Biochemist: The target is a putative restriction endonuclease domain-containing protein from Planktothrix, with this sequence: MIVNPSDYKISHEDYLEGEKISPIRHEYIRGEVYAMVGGSDAHDTISGNLIALFKNHLRGQGCRVYTGNMKVHIQTADTYYYPDVMVTCDFRDRNNGYFKQYPSLIIEVLSPSTEAFNRGDKFADYRQIETLQEYVLISQNKINIECFRQNQEGRWVLFTYQQNQQIQLESINFSCQVSEIYEDVLDFNHP

The starting minibinder is: MEEYEKQTAGEFFVELLRALYPERVTERVAEALKELVDSGEFDASEFKNFTPEEVEEFFDEVEQ

This is the structural model for those sequences.
């Protein structure tokens, strides 16, 4: 081989076409792809609870909730992510069947290996989405929910919710008991 | 999502070709394809423009 002229970066077109046929999903970060592997029972159960709650609540309101099979594209960050749960109420998101750009709410269910990324660089990229009002981190190993909510001045304010509390998600005018989000979640740290 | 694994462009390309041409992508071919793309000898984006004849020729050459 001749001298490698550069690290090869994957184009958006090649990434999107590849995702249509690939047996697994990949997140895309500025020319690089990251295969998504694994998911716990707790992660899946929490995500499923959220989908059920939000679909029931949002019916007829012009909003759509998506599972972790729908990409969000952040043009200014040059990324495609698969958030565990995403809600968009923006009409512009009806123009593409394979990714959304204008969510109002994104939720990530935390795992030990992804927590730092979700709290750091991923959240920094998500904050570039002009329509995003709430970013929620849900612990799967204890009953703990952190909602970062953008206020009228553009600041992200942290609200926390724990066992026996109600959570409010202002972006979609939704509330429920925290226990509903954790329904049927298998024992944490079972001794 | 629980974990990420970073993939090179070659690894991504091999994964796609295994889905499209499972009969042609043996372990040996997969290793050769990965090296061709990661070294820059082959631009993976050009593959989508191949005719069926060009696809057969491509795999034949890689297998050698």
């Amino acid at each position: 081989m001749i001298v490698n002229p550069s690290d090869y970066k994957i184009s958006h077109e090649d990434y999107l076409e590849g995702e249509k046929i690939s047996p697994i999903r990949h997140e895309y970060i500025r020319g690089e792809v990251y295969a998504m592997v694994g998911g716990s029972d707790a992660h899946d159960t929490i995500s499923g609870n959220l989908i059920a709650l939000f679909k029931n609540h949002l019916r007829g309101q012009g909003c759509r909730v998506y599972t972790g099979n729908m990409k969000v594209h952040i043009q200014t960050a040059d990324t495609y992510y698969y958030p565990d749960v995403m809600v968009t109420c923006d009409f512009r998101d009806r123009n593409n069947g394979y990714f959304k750009q204008y969510p109002s709410l994104i939720i990530e269910v935390l795992s030990p290996s992804t927590e730092a990324f979700n709290r750091g660089d991923k959240f920094a990229d998500y904050r570039q989405i002009e329509t995003l009002q709430e970013y929620v981190l849900i612990s799967q190993n204890k009953i703990n929910i952190e909602c970062f909510r953008q206020n009228q001045e553009g600041r992200w304010v942290l609200f926390t919710y724990q066992q026996n509390q109600q959570i409010q998600l202002e972006s979609i005018n939704f509330s429920c008991q925290v226990s509903e989000i954790y329904e049927d979640v298998l024992d944490f740290n079972h001794p | 999502m629980e974990e990420y694994e970073k993939q090179t462009a070659g690894e991504f390309f091999v994964e796609l070709l295994r889905a499209l041409y499972p009969e042609r992508v043996t372990e040996r071919v997969a290793e050769a394809l990965k090296e061709l793309v990661d070294s820059g000898e082959f631009d993976a984006s050009e593959f989508k423009n191949f005719t069926p004849e060009e696809v057969e020729e491509f795999f034949d050459e890689v297998e050698q």

Structural biologist: All the structures and binding effects here are computed predictions, not measurements.

Biochemist: The first round makes Ala9Phe and Leu16Phe in the binder's first helix. What happens?

Structural biologist: Computed binding goes down, and no reliable pose emerges. Ala9 originally lies against target Tyr8 and Ile10, and Leu16 against Gly18, Ile21 and Ser22. The rings may be too bulky, though neither can be blamed individually.

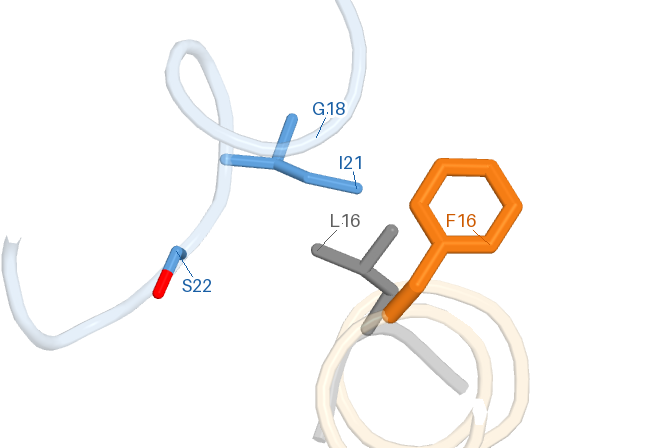
Leu16Phe near target Gly18, Ile21 and Ser22, with the old side chain gray, the new one orange and target residues blue. Each close-up shows one of several predicted models, with close polar atoms joined by dashes; the discussion ignores those that don't recur across predictions.

Biochemist: What about Phe12Leu, in the same helix?

Structural biologist: It is predicted to weaken binding. Phe12 nestles among target Ile10, Tyr15, Gly18, His26 and Val33, whereas the leucine variant cannot be placed with confidence. A shorter, branched side chain probably fills that pocket less well.

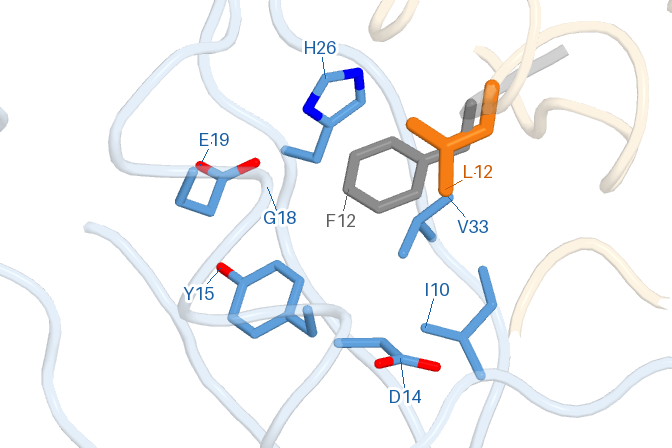
Phe12Leu amid target residues including Ile10, Tyr15, His26 and Val33.

Biochemist: And Glu2Ser with Gln7Ser, in the binder's extended N-terminal segment?

Structural biologist: Predicted affinity is lower, with an uncertain pose. Glu2 hydrogen-bonds to target Ser40 and Gln140, and Gln7 to His26. Serine may be too short to reach these partners, but the two effects cannot be separated.

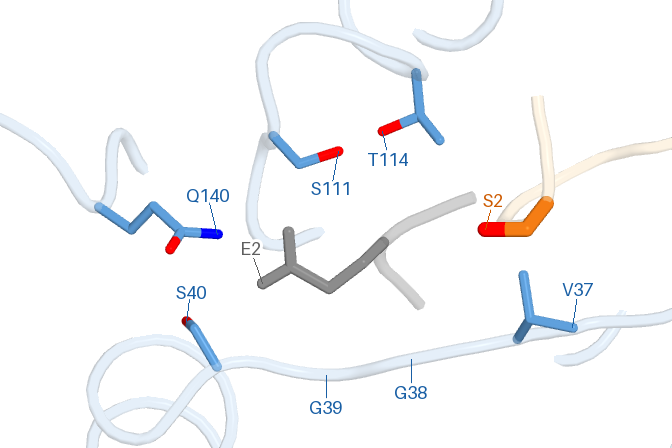
Glu2Ser near target Gly39, Ser40 and Gln140, with the variant laid onto the earlier design's pose.

Biochemist: Next come Leu20Met in the first helix and Glu41Asp in a loop.

Structural biologist: Computed binding stays about level, so neither is kept. Methionine covers target Ile21 as leucine does, suggesting that either hydrophobic chain serves. Glu41 only grazes target Met1, and aspartate makes no lasting contact.

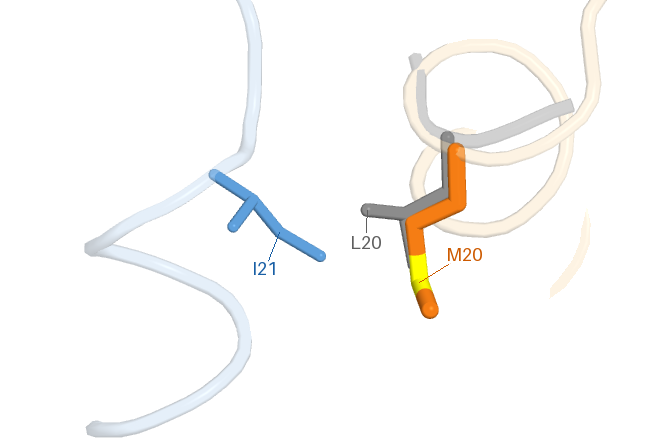
Leu20Met beside target Ile21.

Biochemist: How do Met1Phe and Glu5Gln fare at the binder's N-terminal end?

Structural biologist: Predicted affinity is essentially unchanged, and the starting design stays. Phe1 still touches target Met36, trades Thr114 for Arg25, and retains the backbone hydrogen bonds to His43 and Asp84. Gln5 pairs with target Ala35 through its backbone, just like Glu5. Preserving these main-chain bonds may explain the tolerance.

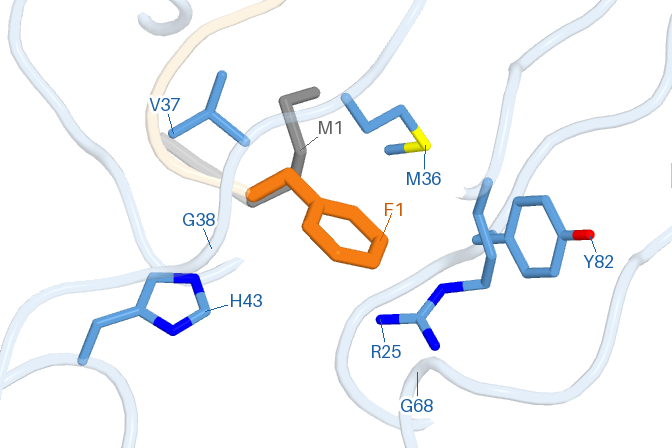
Met1Phe near target Arg25, Met36 and His43.

Biochemist: What of Glu15Asn in the first helix, with Glu41Ile?

Structural biologist: The pair is predicted to diminish binding and leaves the pose in doubt. Glu15 hydrogen-bonds to target Ser22 and His26 while resting on Pro23 and Ile24. Shorter, uncharged asparagine may not reproduce that. Position 41 is peripheral, making Glu15Asn the likelier cause, though this is unproven.

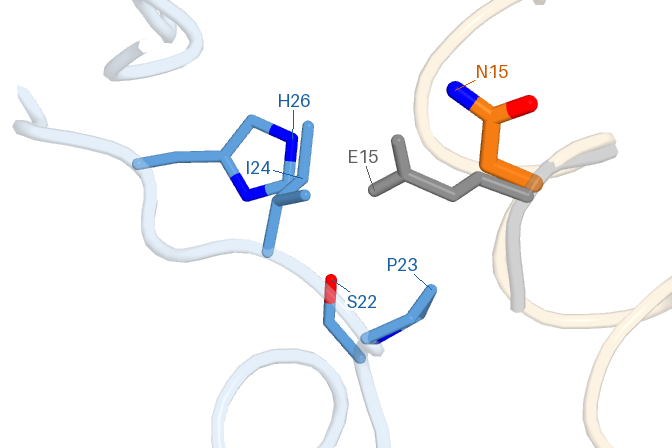
Glu15Asn beside target Ser22, Pro23, Ile24 and His26.

Biochemist: Back at binder position 12, what does Phe12Tyr do?

Structural biologist: Computed binding goes up, making this the best design so far. The ring still sits against target Ile10, Gly18, His26 and Val33, and now there are hydrogen bonds to the Glu19 side chain and the backbones of Tyr15 and Glu19. Some contacts lapse elsewhere, including binder Glu2's bond to target Gln140. Given the leucine result, the pocket seems to suit an aromatic ring, with polar partners for a hydroxyl at its tip.

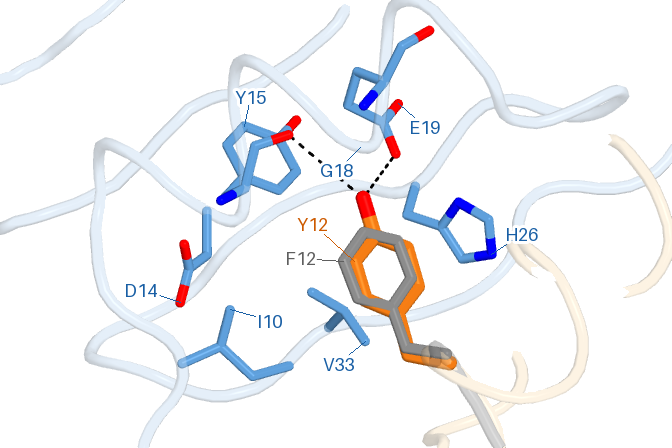
Phe12Tyr amid target residues including Tyr15, Glu19, His26 and Val33.

Biochemist: With Tyr12 in place, what about Glu5Ser?

Structural biologist: It makes little difference to predicted affinity, so Glu5 remains. Serine keeps the backbone pairing with target Ala35, as glutamine does. The side chain here appears to matter little.

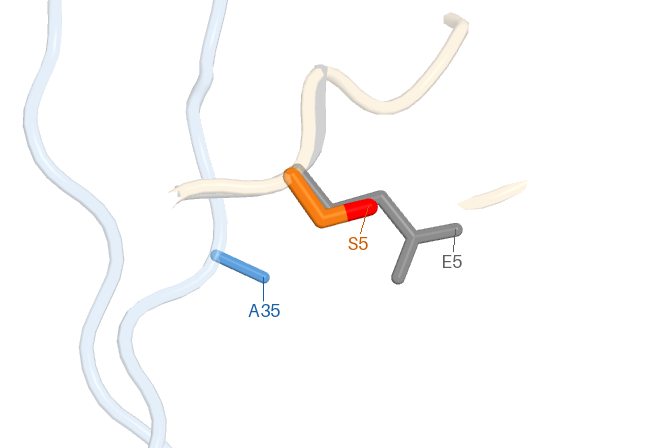
Glu5Ser beside target Ala35.

Biochemist: The next round combines Glu3Arg near the N-terminus with Lys48Leu in the third helix.

Structural biologist: Predicted affinity is lower. Glu3 pairs backbones with target Val37 and leans on Val37 and Ser113, while arginine loses that pairing and merely brushes the surface. Leu48 touches target Glu17 but cannot replace lysine's salt bridge to Asp14. Either loss could account for the result.

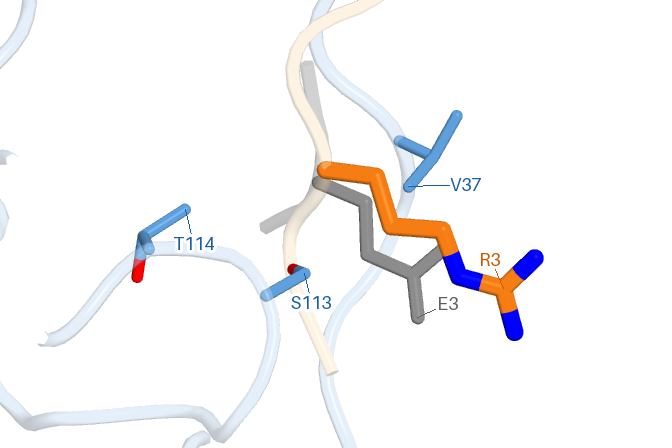
Glu3Arg near target Val37, Ser113 and Thr114.

Biochemist: And Glu3Pro, together with Asp43Asn in a binder loop?

Structural biologist: These changes are predicted to strengthen binding, and both carry forward. Pro3 preserves the backbone bond with target Val37 and lies against Val37 and Ser111. Binder Met1 gains backbone bonds to target Asp84, Glu108 and Val109, although binder Tyr4 loses touch with Glu27. Position 43 only skims target Tyr8 either way. Proline may stiffen the segment helpfully, but its contribution is not isolated.

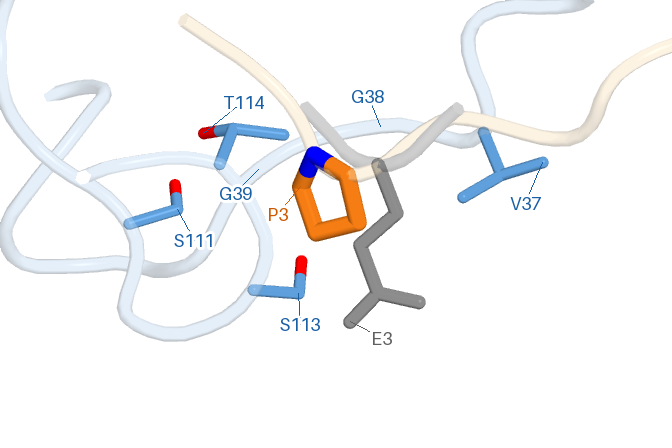
Glu3Pro near target Val37, Ser111 and Ser113.

Biochemist: What happens with Lys6Val, further along that segment?

Structural biologist: Computed binding goes down sharply, and no dependable pose remains. Lys6 forms a salt bridge with target Glu32 and lies along Tyr34. Valine has neither the charge nor the reach, which plausibly explains the large drop.

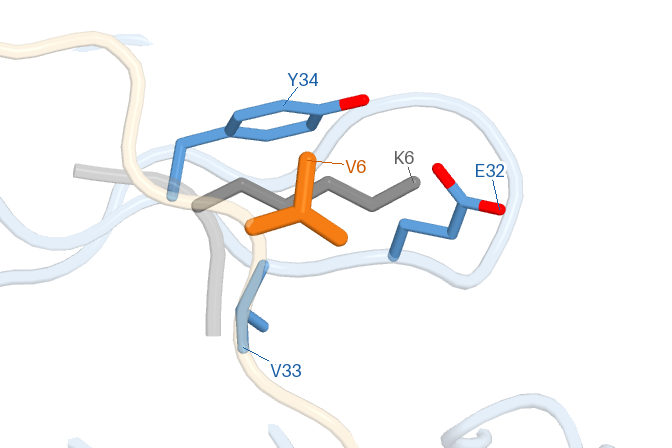
Lys6Val beside target Glu32, Val33 and Tyr34.

Biochemist: How about Glu2Asn with Ala9Val?

Structural biologist: Together they are predicted to boost binding, giving a new best design so far. By this stage Glu2 forms a salt bridge with target Arg25 and contacts Met36 and Gly38. Asn2 sits elsewhere, hydrogen-bonding to Glu27 and touching Ile29, Tyr34 and Phe117. Binder Pro3 settles onto target Ser113, Thr114 and Phe117, while Met1 gives up its recently gained bonds. Val9 reaches target Tyr8 as well as Ile10. A neutral amide should suit Glu27 better than an acid, and valine adds modest hydrophobic bulk, but either change might drive the gain.

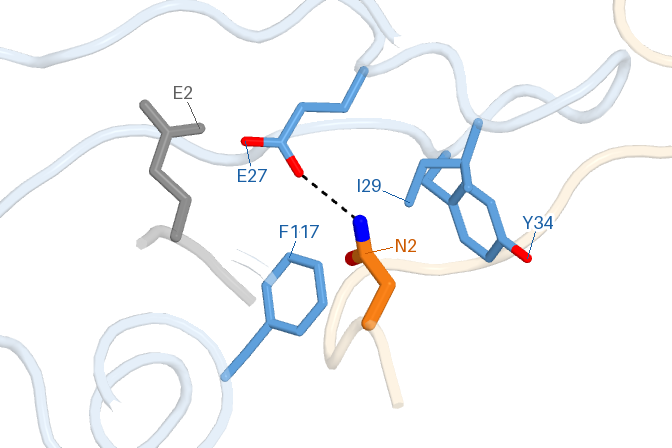
Glu2Asn near target Glu27, Ile29, Tyr34 and Phe117, with the old binder laid onto the new pose.

Biochemist: What about Phe42Leu in a loop and Ala44Gly in the third helix?

Structural biologist: Computed binding goes down. Neither position holds a steady target contact before or after, and binder Phe13 even gains one with target Asp14, so the contacts do not explain it. A smaller hydrophobic residue and a flexible glycine might loosen the binder's own fold.

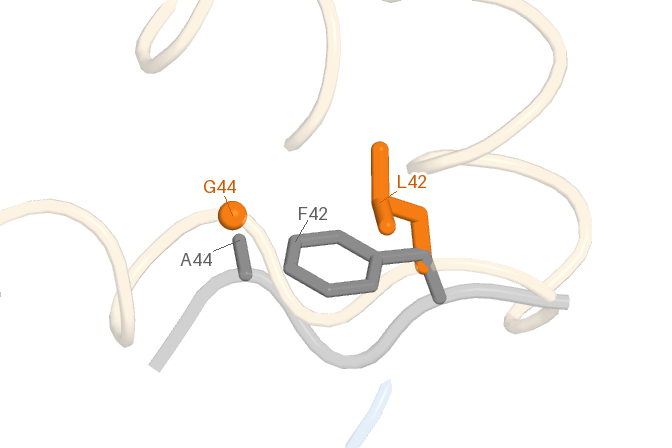
Phe42Leu and Ala44Gly, with no target residue close enough to be drawn.

Biochemist: And Gln7Leu alone?

Structural biologist: Predicted affinity holds roughly steady, and Gln7 stays. Leucine loses the hydrogen bond to target His26 and the contact with Ala35, but keeps the backbone pairing with Val33. That pairing may matter more than the amide.

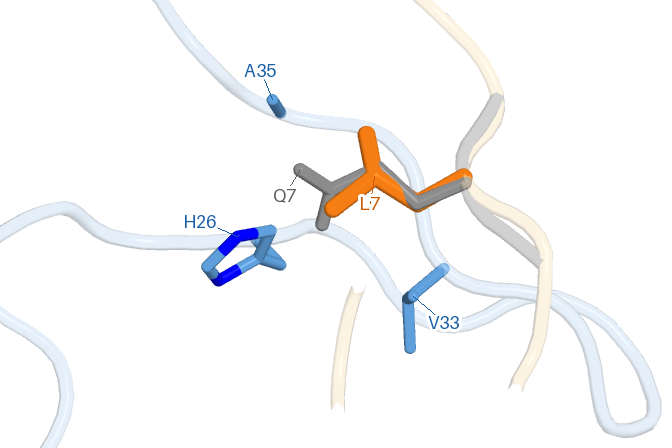
Gln7Leu near target His26, Val33 and Ala35.

Biochemist: What if Gln7Leu comes with Phe13Tyr, in the first helix?

Structural biologist: That combination is predicted to weaken binding. Leu7 again pairs with target Val33, now also resting on it and Ala35. Tyr13 hydrogen-bonds to target Asp14, where Phe13 has no stable contact. However, binder Tyr12 loses target Gly18, and binder Glu15 loses Ser22 and Pro23. Since Gln7Leu alone is about neutral, Phe13Tyr seems responsible, at least alongside leucine, perhaps by nudging the helix out of position.

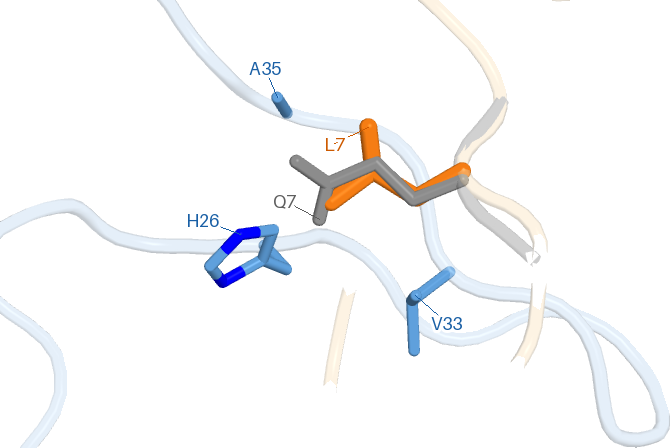
Gln7Leu, from the variant also carrying Phe13Tyr, near target His26, Val33 and Ala35.

Biochemist: Which design comes out best overall?

Structural biologist: The one carrying Glu2Asn, Glu3Pro, Ala9Val, Phe12Tyr and Asp43Asn. Its predicted affinity is far higher than the starting design's, and its interface is modelled with confidence. Its sequence is: MNPYEKQTVGEYFVELLRALYPERVTERVAEALKELVDSGEFNASEFKNFTPEEVEEFFDEVEQ

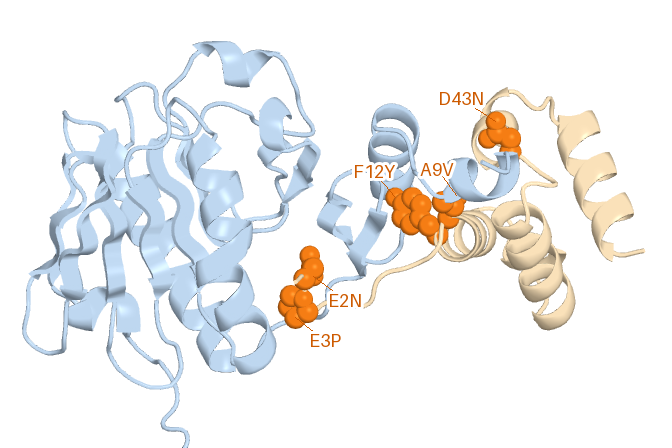
The whole final complex, with the target pale blue, the binder pale orange and side chains that differ from the start as orange spheres.

Biochemist: So what does this target want from a binder?

Structural biologist: The predictions favor an extended segment followed by a helix. The backbones of binder residues 5 and 7 pair with target Ala35 and Val33, leaving some freedom in their side chains. Position 6 wants a long, positive side chain for target Glu32, while binder Tyr4 covers the surface around Tyr34 and Met36. Asn2 and Pro3 fit near target Phe117, though each arrives with another change.

In the helix, the predictions favor tyrosine at 12, filling the pocket beside target His26 and bonding to Glu19. They also support moderate hydrophobic residues at 9, 16 and 20, glutamate at 15 for target Ser22 and His26, and, further along, lysine at 48 for Asp14.

They argue against valine at 6 and leucine at 12 and, less certainly, against phenylalanines at 9 and 16, tyrosine at 13, or trimming residues 42 and 44. A new hydrogen bond may not pay if it displaces existing contacts.